Q: The target is a Ner winged helix-turn-helix DNA-binding domain-containing protein from Rhodobacterales, possibly just one domain of it. The binder is a nanobody, numbered sequentially rather than by an antibody scheme.

Target: MRHNDIPIDRARHARIKCELEIRGLKLTDLAQRIGVGASAVSSVSLGKSRSEKIEKYLASVLNQSVEELFPERYAQSEVAEEQSPGNAVNP

Starting nanobody: QVQLVESGGGLVQPGGSLRLSCAASGFTFSDAIMNWYRQVPGQGLEWVTSIQPGGDTYYADSVKGRFTVSRDNPKSTVSLQMNSLKPEDTGVYYCMAIDMSDDFTEHWGQGTQVTVSS

Modelled complex:
Amino acid sequence: MRHNDIPIDRARHARIKCELEIRGLKLTDLAQRIGVGASAVSSVSLGKSRSEKIEKYLASVLNQSVEELFPERYAQSEVAEEQSPGNAVNP
Amino acid sequence: QVQLVESGGGLVQPGGSLRLSCAASGFTFSDAIMNWYRQVPGQGLEWVTSIQPGGDTYYADSVKGRFTVSRDNPKSTVSLQMNSLKPEDTGVYYCMAIDMSDDFTEHWGQGTQVTVSS
Repeated sequence: MRHNDIPIDRARHARIKCELEIRGLKLTDLAQRIGVGASAVSSVSLGKSRSEKIEKYLASVLNQSVEELFPERYAQSEVAEEQSPGNAVNP
Repeated sequence: QVQLVESGGGLVQPGGSLRLSCAASGFTFSDAIMNWYRQVPGQGLEWVTSIQPGGDTYYADSVKGRFTVSRDNPKSTVSLQMNSLKPEDTGVYYCMAIDMSDDFTEHWGQGTQVTVSS
């Protein structure tokens, strides 16, 4: 039985959109206000890209910490091995 | 206390130009994302443009190519150069700051009237 076997990124993305709608907001409203591309906020919400600024803004709008909203992105230091130019990942 | 004070509004004929200014105080302007919004008669509040601390800009489709936003961080001001104005641009223009140093708190100005009419 495979009911509700939704990938975690899609499930969190849906919850974020729901919480924003309760507040009268859309992801595109957030993109406008923070000055990023129209799809940048949704891409970060889904996990297709990373942005500390966008992640912090989402958490702030939802009255949570980034560690609460994105536990896998902020709880462990070893997930960020390089973060320099190009596609480098740094701790 | 935070203040955002808009100025530069007025009456202009279609095709004309205006330059709005927004003077900011009471927060770290260099950490803020600055926005212009407008209240157009018969419509709700409409986003016009954003400018990041580093100067990257974004515009609503309805104003692209006609409006230019800029900022002067040392003077804590943001400006909106509005060219080729249309009657549809008539409205009250508001400056808004997202204060990233204060948990993305929104600060709003009181607005300045822009009227585009023959």

Where is the site?

A: It comprises the target's helical residues Q32, R33, I34, K53, K56, Y57 and S60, and loop residues G35, V36 and G37. Every structure and outcome here comes from prediction, with no affinity measured.

Q: How does the starting nanobody sit there?

A: In CDR1, I33 touches target I34, and N35 hydrogen-bonds to the backbone of target R33. Framework W47 rests against target Q32. In CDR2, S50 and Q52 bond to the target's backbone while Y58 covers its loop. In CDR3, I98, M100, D103 and F104 meet the helices, and E106 forms a salt bridge with target R33.

Q: Each step mutates the nanobody and is compared with the incumbent, the best design so far. What is the expected effect of Y to R at position 58 with E to Y at position 106?

A: It is expected to diminish binding greatly. No reliable pose emerges. The pair removes both the ring lying over target G35 and V36 and the acid paired with target R33, and either loss could matter.

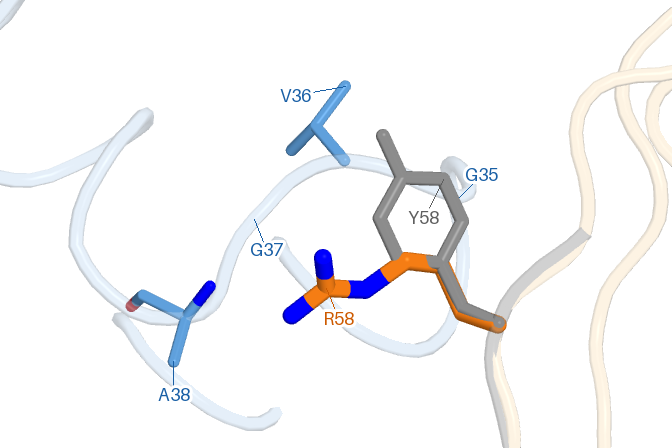
Y to R at position 58, laid onto the earlier pose near target G35, V36, G37 and A38, with the old side chain gray, the new one orange and target residues blue. Here and below, any dashes link polar atoms that lie close in one sampled model; the text counts only contacts that most of the models share.

Q: How would you describe the impact of Y to T at position 58 alone?

A: Negative, most likely. Threonine makes no lasting contact with the target, and the bonds from S50 to the target's Q32 backbone and from Q52 to its G35 backbone disappear. E106 gains a bond to target Y57, but the broad ring seems better suited to covering the loop.

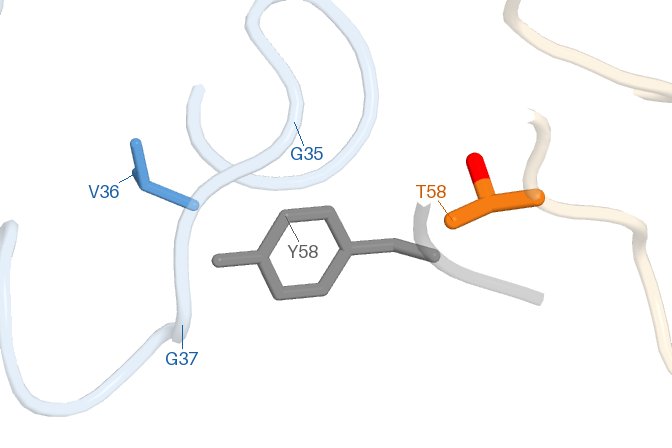
Y to T at position 58, beside target G35, V36 and G37.

Q: Is I to L at position 98 bad news for binding?

A: No, good news: predicted binding rises. Isoleucine touches only target R33, while leucine also reaches I34 and Y57. Branching farther from the backbone probably fits this greasy patch better. Y58 also extends to target G37, although F104 leaves target S60. The variant becomes the incumbent.

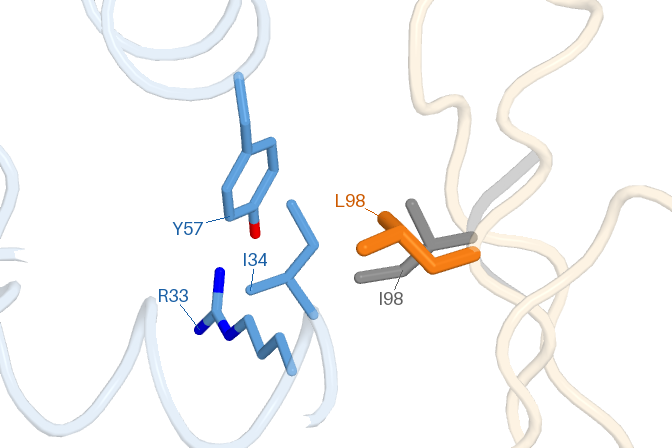
I to L at position 98, with target R33, I34 and Y57.

Q: Is the interaction likely to be reinforced by I to V at position 33 and D to N at position 103?

A: Yes, likely reinforced, and both are carried forward. Valine still touches target I34. N103 keeps the backbone bond to target S60 but loses aspartate's side-chain bond, while F104 regains contact with S60. These modest shifts do not clearly explain the gain or assign it to either mutation.

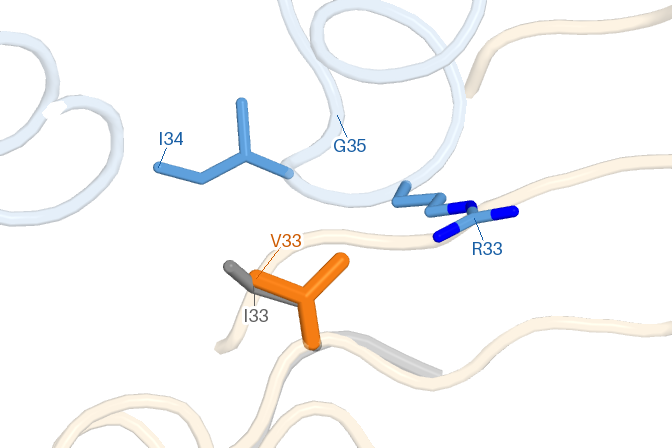
I to V at position 33, near target R33, I34 and G35.

Q: Are S to D at position 50 and Y to T at position 58 bad news?

A: Yes, very bad news in the prediction, which finds no dependable pose. T58 is already unfavorable alone in the starting design. Aspartate may compound that, since it normally cannot donate a hydrogen bond as serine can to the target's Q32 backbone.

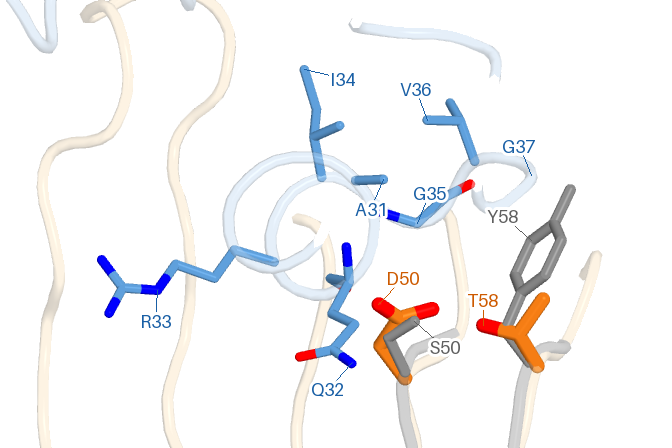
S to D at position 50 and Y to T at position 58, laid onto the earlier pose along target A31 to G37.

Q: What should I expect from Q to D at position 52 with N to Y at position 103?

A: Much weaker predicted binding, with no convincing placement. Q52 bonds to the target's I34 and G35 backbone and to K53, a network that a shorter acid may be unable to keep. N103 bonds to target S60 through its backbone, so tyrosine's share is unclear.

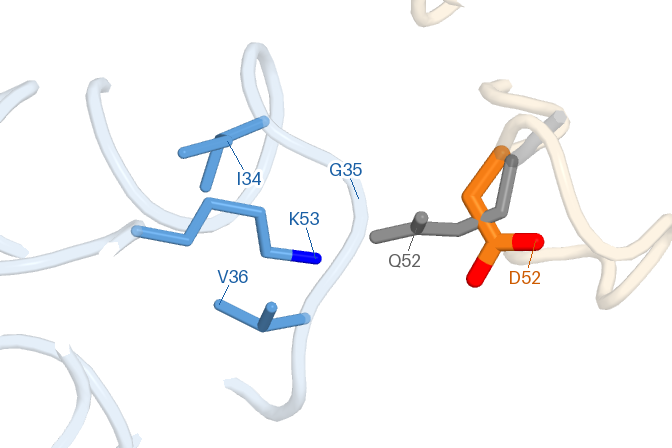
Q to D at position 52, laid onto the earlier pose near target I34, G35, V36 and K53.

Q: And the impact of L to I at position 98 with F to D at position 104?

A: Strongly negative, most likely. The model cannot settle on a pose. The pair undoes the favorable leucine and puts a small charged group where a ring lies against target K56, Y57 and S60, probably stripping away hydrophobic contact.

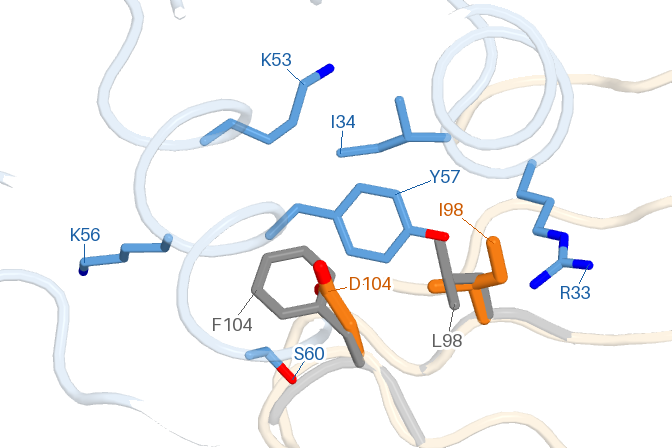
L to I at position 98 and F to D at position 104, laid onto the earlier pose by target R33, I34, K56, Y57 and S60.

Q: Do V to Y at position 33 and L to D at position 98 hurt?

A: Yes, predicted binding suffers badly, and no trustworthy pose remains. Both original residues touch target I34. Tyrosine may crowd it, and aspartate would bring charge into a largely nonpolar contact, but these effects cannot be separated.

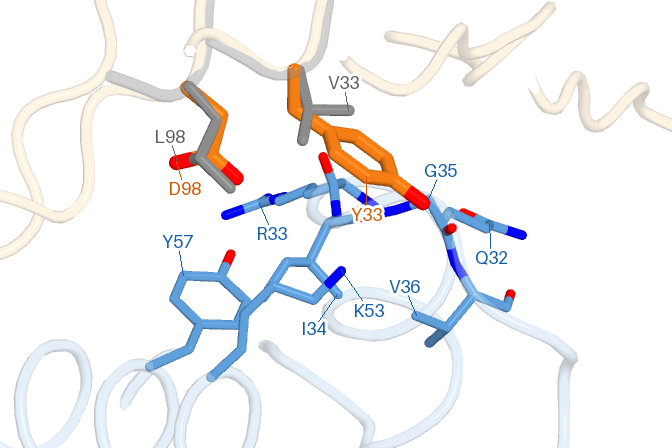
V to Y at position 33 and L to D at position 98, laid onto the earlier pose around target R33, I34 and Y57.

Q: Does V to S at position 33 reinforce the interaction?

A: No, it is likely undermined. Serine still touches target I34 and bonds to its backbone, and M100 gains contact with that residue. However, Q52 loses its own bond to the same backbone. The hydroxyl seems to trade one bond for another while offering less nonpolar surface.

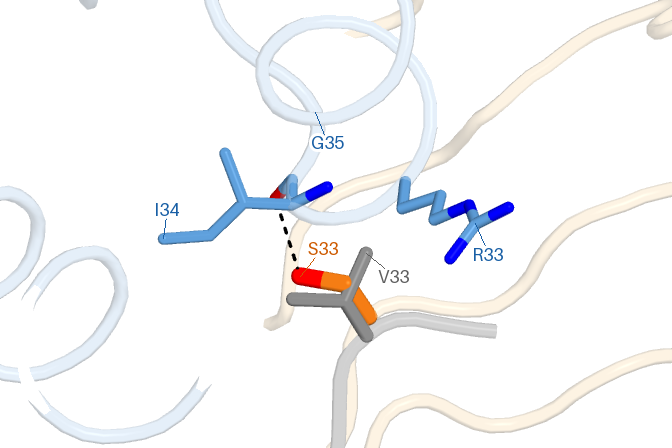
V to S at position 33, beside target R33, I34 and G35.

Q: Is it bad news to change N to Y at position 35 and Y to Q at position 58?

A: Yes, binding is predicted to fall sharply. Y35 keeps a bond to the target's R33 backbone but no longer nestles against that residue. Q58 touches target Q32 instead of the loop. V33, S50 and the CDR3 residue M96 also lose contacts, suggesting a broadly poorer fit.

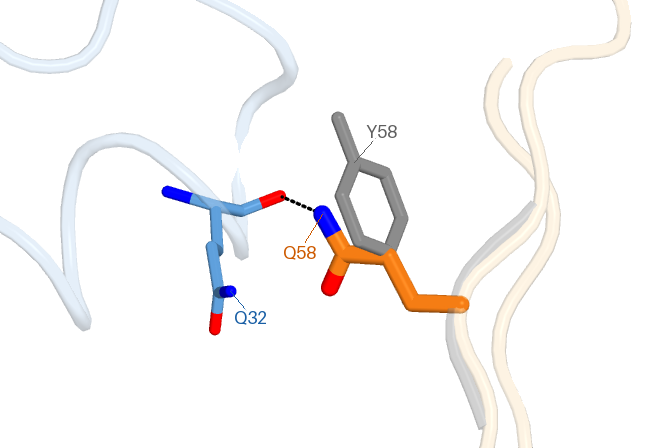
Y to Q at position 58 near target Q32, with the old binder laid onto the new pose.

Q: What is the expected effect of L to V at position 98?

A: It is expected to diminish binding. Valine keeps target R33 but misses I34 and Y57, just as isoleucine does. Both branch close to the backbone, supporting the idea that leucine's shape matters beyond its hydrophobicity.

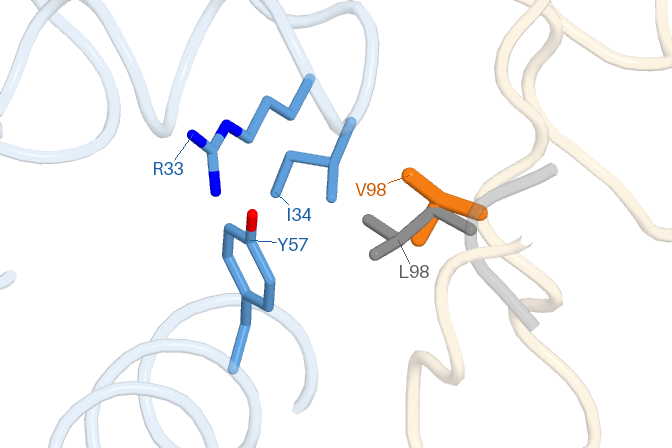
L to V at position 98, with target R33, I34 and Y57.

Q: How would you rate V to T at position 33 with F to I at position 104?

A: Strongly negative, most likely. Like serine, threonine bonds to the target's I34 backbone while Q52 loses its bond there. I104 still touches target K56, Y57 and S60, but N103 loses its bond to S60. Reaching the same residues apparently does not ensure an equally good fit, though either mutation could be responsible.

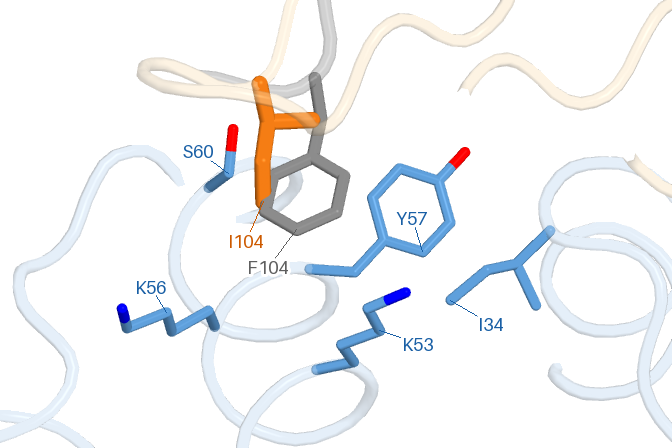
F to I at position 104, among target I34, K53, K56, Y57 and S60.

Q: Are S to T at position 50 and L to W at position 98 bad for binding?

A: Yes, predicted binding drops steeply, leaving no credible pose. Threonine adds a methyl beside the bond to target Q32, and tryptophan adds far more bulk by target R33, I34 and Y57. Crowding at either spot is plausible.

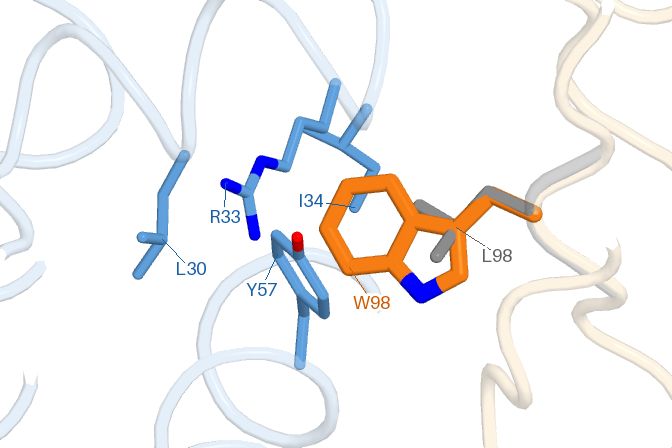
L to W at position 98, laid onto the earlier pose near target L30, R33, I34 and Y57.

Q: Is the interaction strengthened by Q to L at position 52 and Y to V at position 58?

A: No, it is likely undermined severely. The model offers no firm placement. Leucine's side chain cannot make glutamine's hydrogen bonds, and valine offers much less surface to target G35 and V36, so CDR2 probably loses both ways of holding the loop.

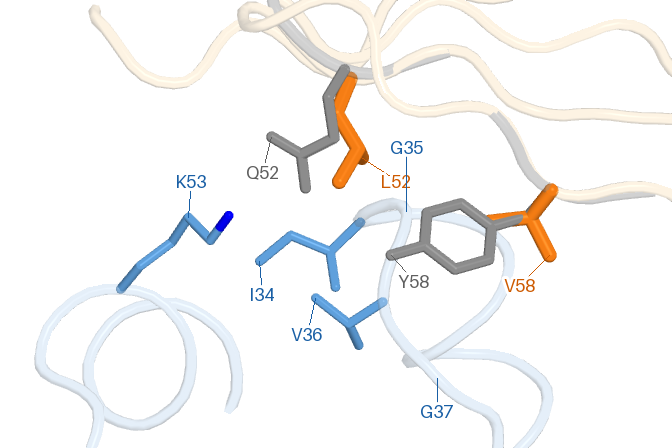
Q to L at position 52 and Y to V at position 58, laid onto the earlier pose by target I34 to G37 and K53.

Q: Would Q to N at position 52 and P to E at position 53 be bad news?

A: No, the prediction is good news, and this becomes the incumbent. N52 keeps the contact and backbone bond with target G35, giving up the bonds to I34 and K53. Where proline has no stable contact, the nanobody's E53 forms a salt bridge with the target's K53. M100 also gains target I34. The charge pair is a plausible cause, but neither mutation is tested alone.

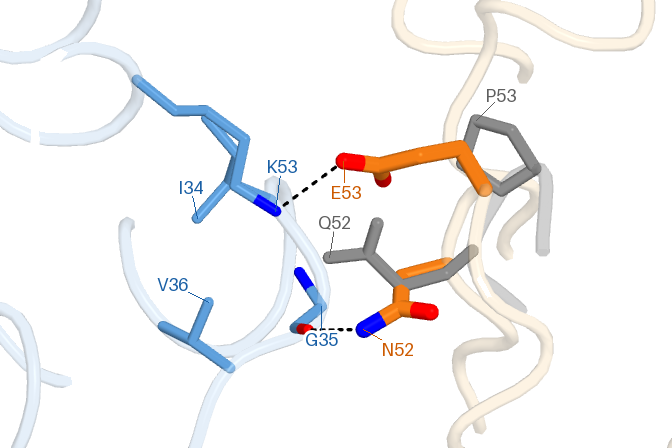
Q to N at position 52 and P to E at position 53, near target I34, G35, V36 and K53.

Q: What is expected of L to W at position 98 with F to Y at position 104?

A: A large loss of predicted binding. The pose shifts: W98 leaves target R33 and picks up K56, while Y104 moves off target I34, Y57 and S60 toward E52 and K53. Y58 loses target V36 and G37. The extra bulk seems to displace the nanobody.

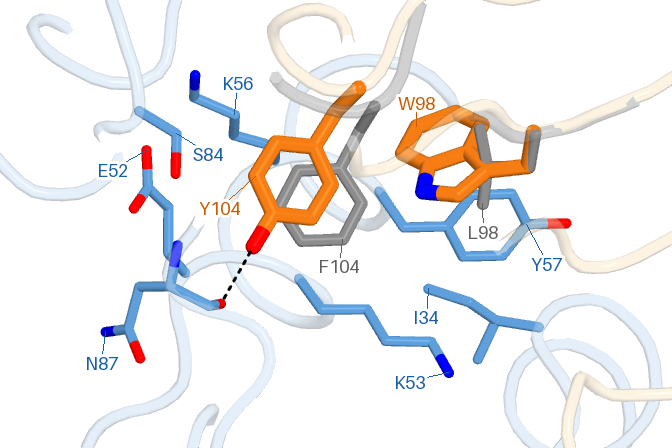
L to W at position 98 and F to Y at position 104 near target I34, E52, K53, K56 and Y57, with the old binder laid onto the new pose.

Q: What about the impact of L to P at position 98 with F to V at position 104?

A: Very negative, most likely, with no well-defined pose. Both mutations shrink side chains that touch target I34 and Y57, and proline may also distort the backbone of CDR3.

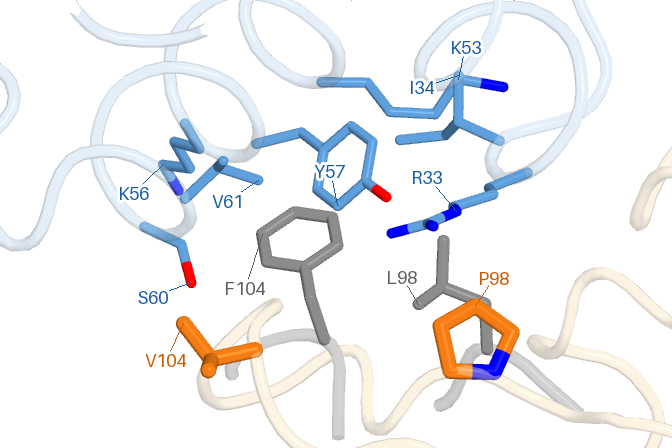
L to P at position 98 and F to V at position 104, laid onto the earlier pose by target R33, I34, K56, Y57 and S60.

Q: Do E to W at position 53 and Y to L at position 58 spell trouble?

A: Yes, predicted binding suffers greatly. W53 touches target I34, V36 and K53 but forfeits the salt bridge, and L58 reaches only target G35. The nanobody's D31 pairs with K53 instead, yet N35 and S50 lose their bonds to the target's backbone. The new contacts apparently cannot compensate.

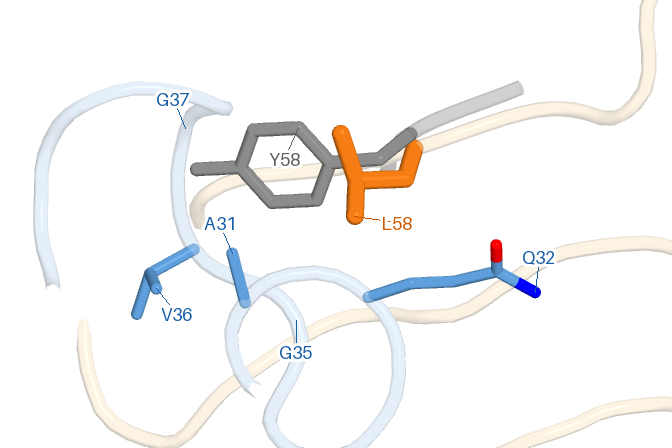
Y to L at position 58, near target A31, Q32, G35, V36 and G37.

Q: Is the interaction likely to be reinforced by N to R at position 52?

A: No, likely undermined, and by a lot. Arginine keeps the contact and backbone bond with target G35 but brings positive charge close to target K53, so repulsion is a reasonable inference. Framework Y37 gains a bond to target R33, while Y58, M100 and F104 each lose some contact.

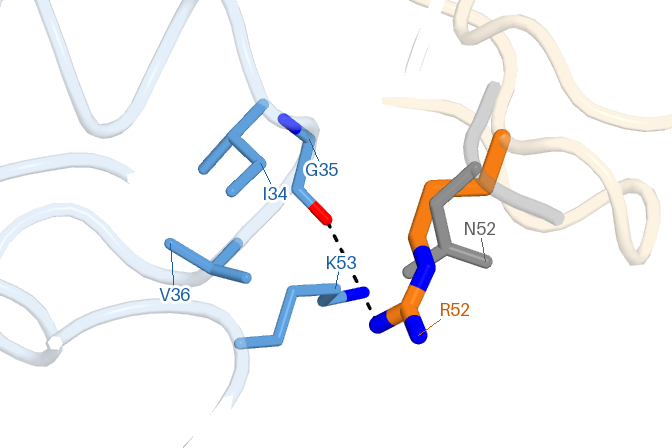
N to R at position 52, beside target I34, G35, V36 and K53.

Q: Which design is best overall?

A: The incumbent carrying I to V at position 33, Q to N at 52, P to E at 53, I to L at 98 and D to N at 103. It is predicted to bind far better than the start, with a confidently modelled interface.

Final nanobody: QVQLVESGGGLVQPGGSLRLSCAASGFTFSDAVMNWYRQVPGQGLEWVTSINEGGDTYYADSVKGRFTVSRDNPKSTVSLQMNSLKPEDTGVYYCMALDMSDNFTEHWGQGTQVTVSS

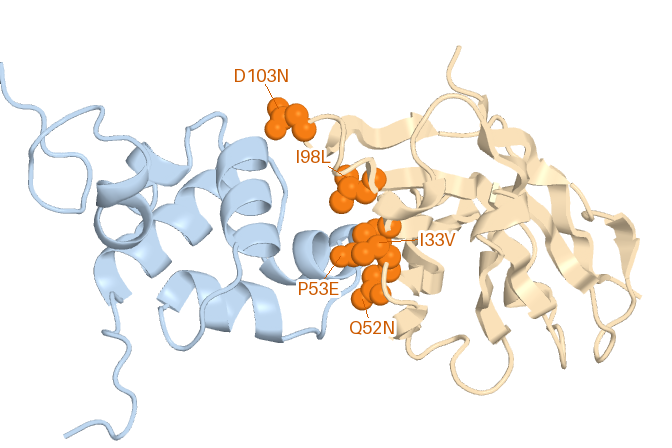
The whole final complex, with the target pale blue, the binder pale orange and side chains that differ from the start as orange spheres.

Q: What does this target want from a binder?

A: The predictions favor hydrophobic side chains of the right shape around target I34 and Y57. Leucine at nanobody position 98 has the clearest support, alongside valine at 33, M100 and F104, though phenylalanine is never replaced alone. They also favor tyrosine at 58, lying over target G35 to G37.

The best model bonds to the target's backbone through the small polar residues N35, S50 and N52, and to target S60 through the backbone of N103. Its acids E53 and E106 pair with target K53 and R33.

The predictions disfavor positive charge at 52, a small hydroxyl-bearing side chain at 33, early branching at 98 and losing the ring at 58. Bulk or charge at 98 and substitutes for F104 also fare poorly, but that evidence comes only from paired mutations.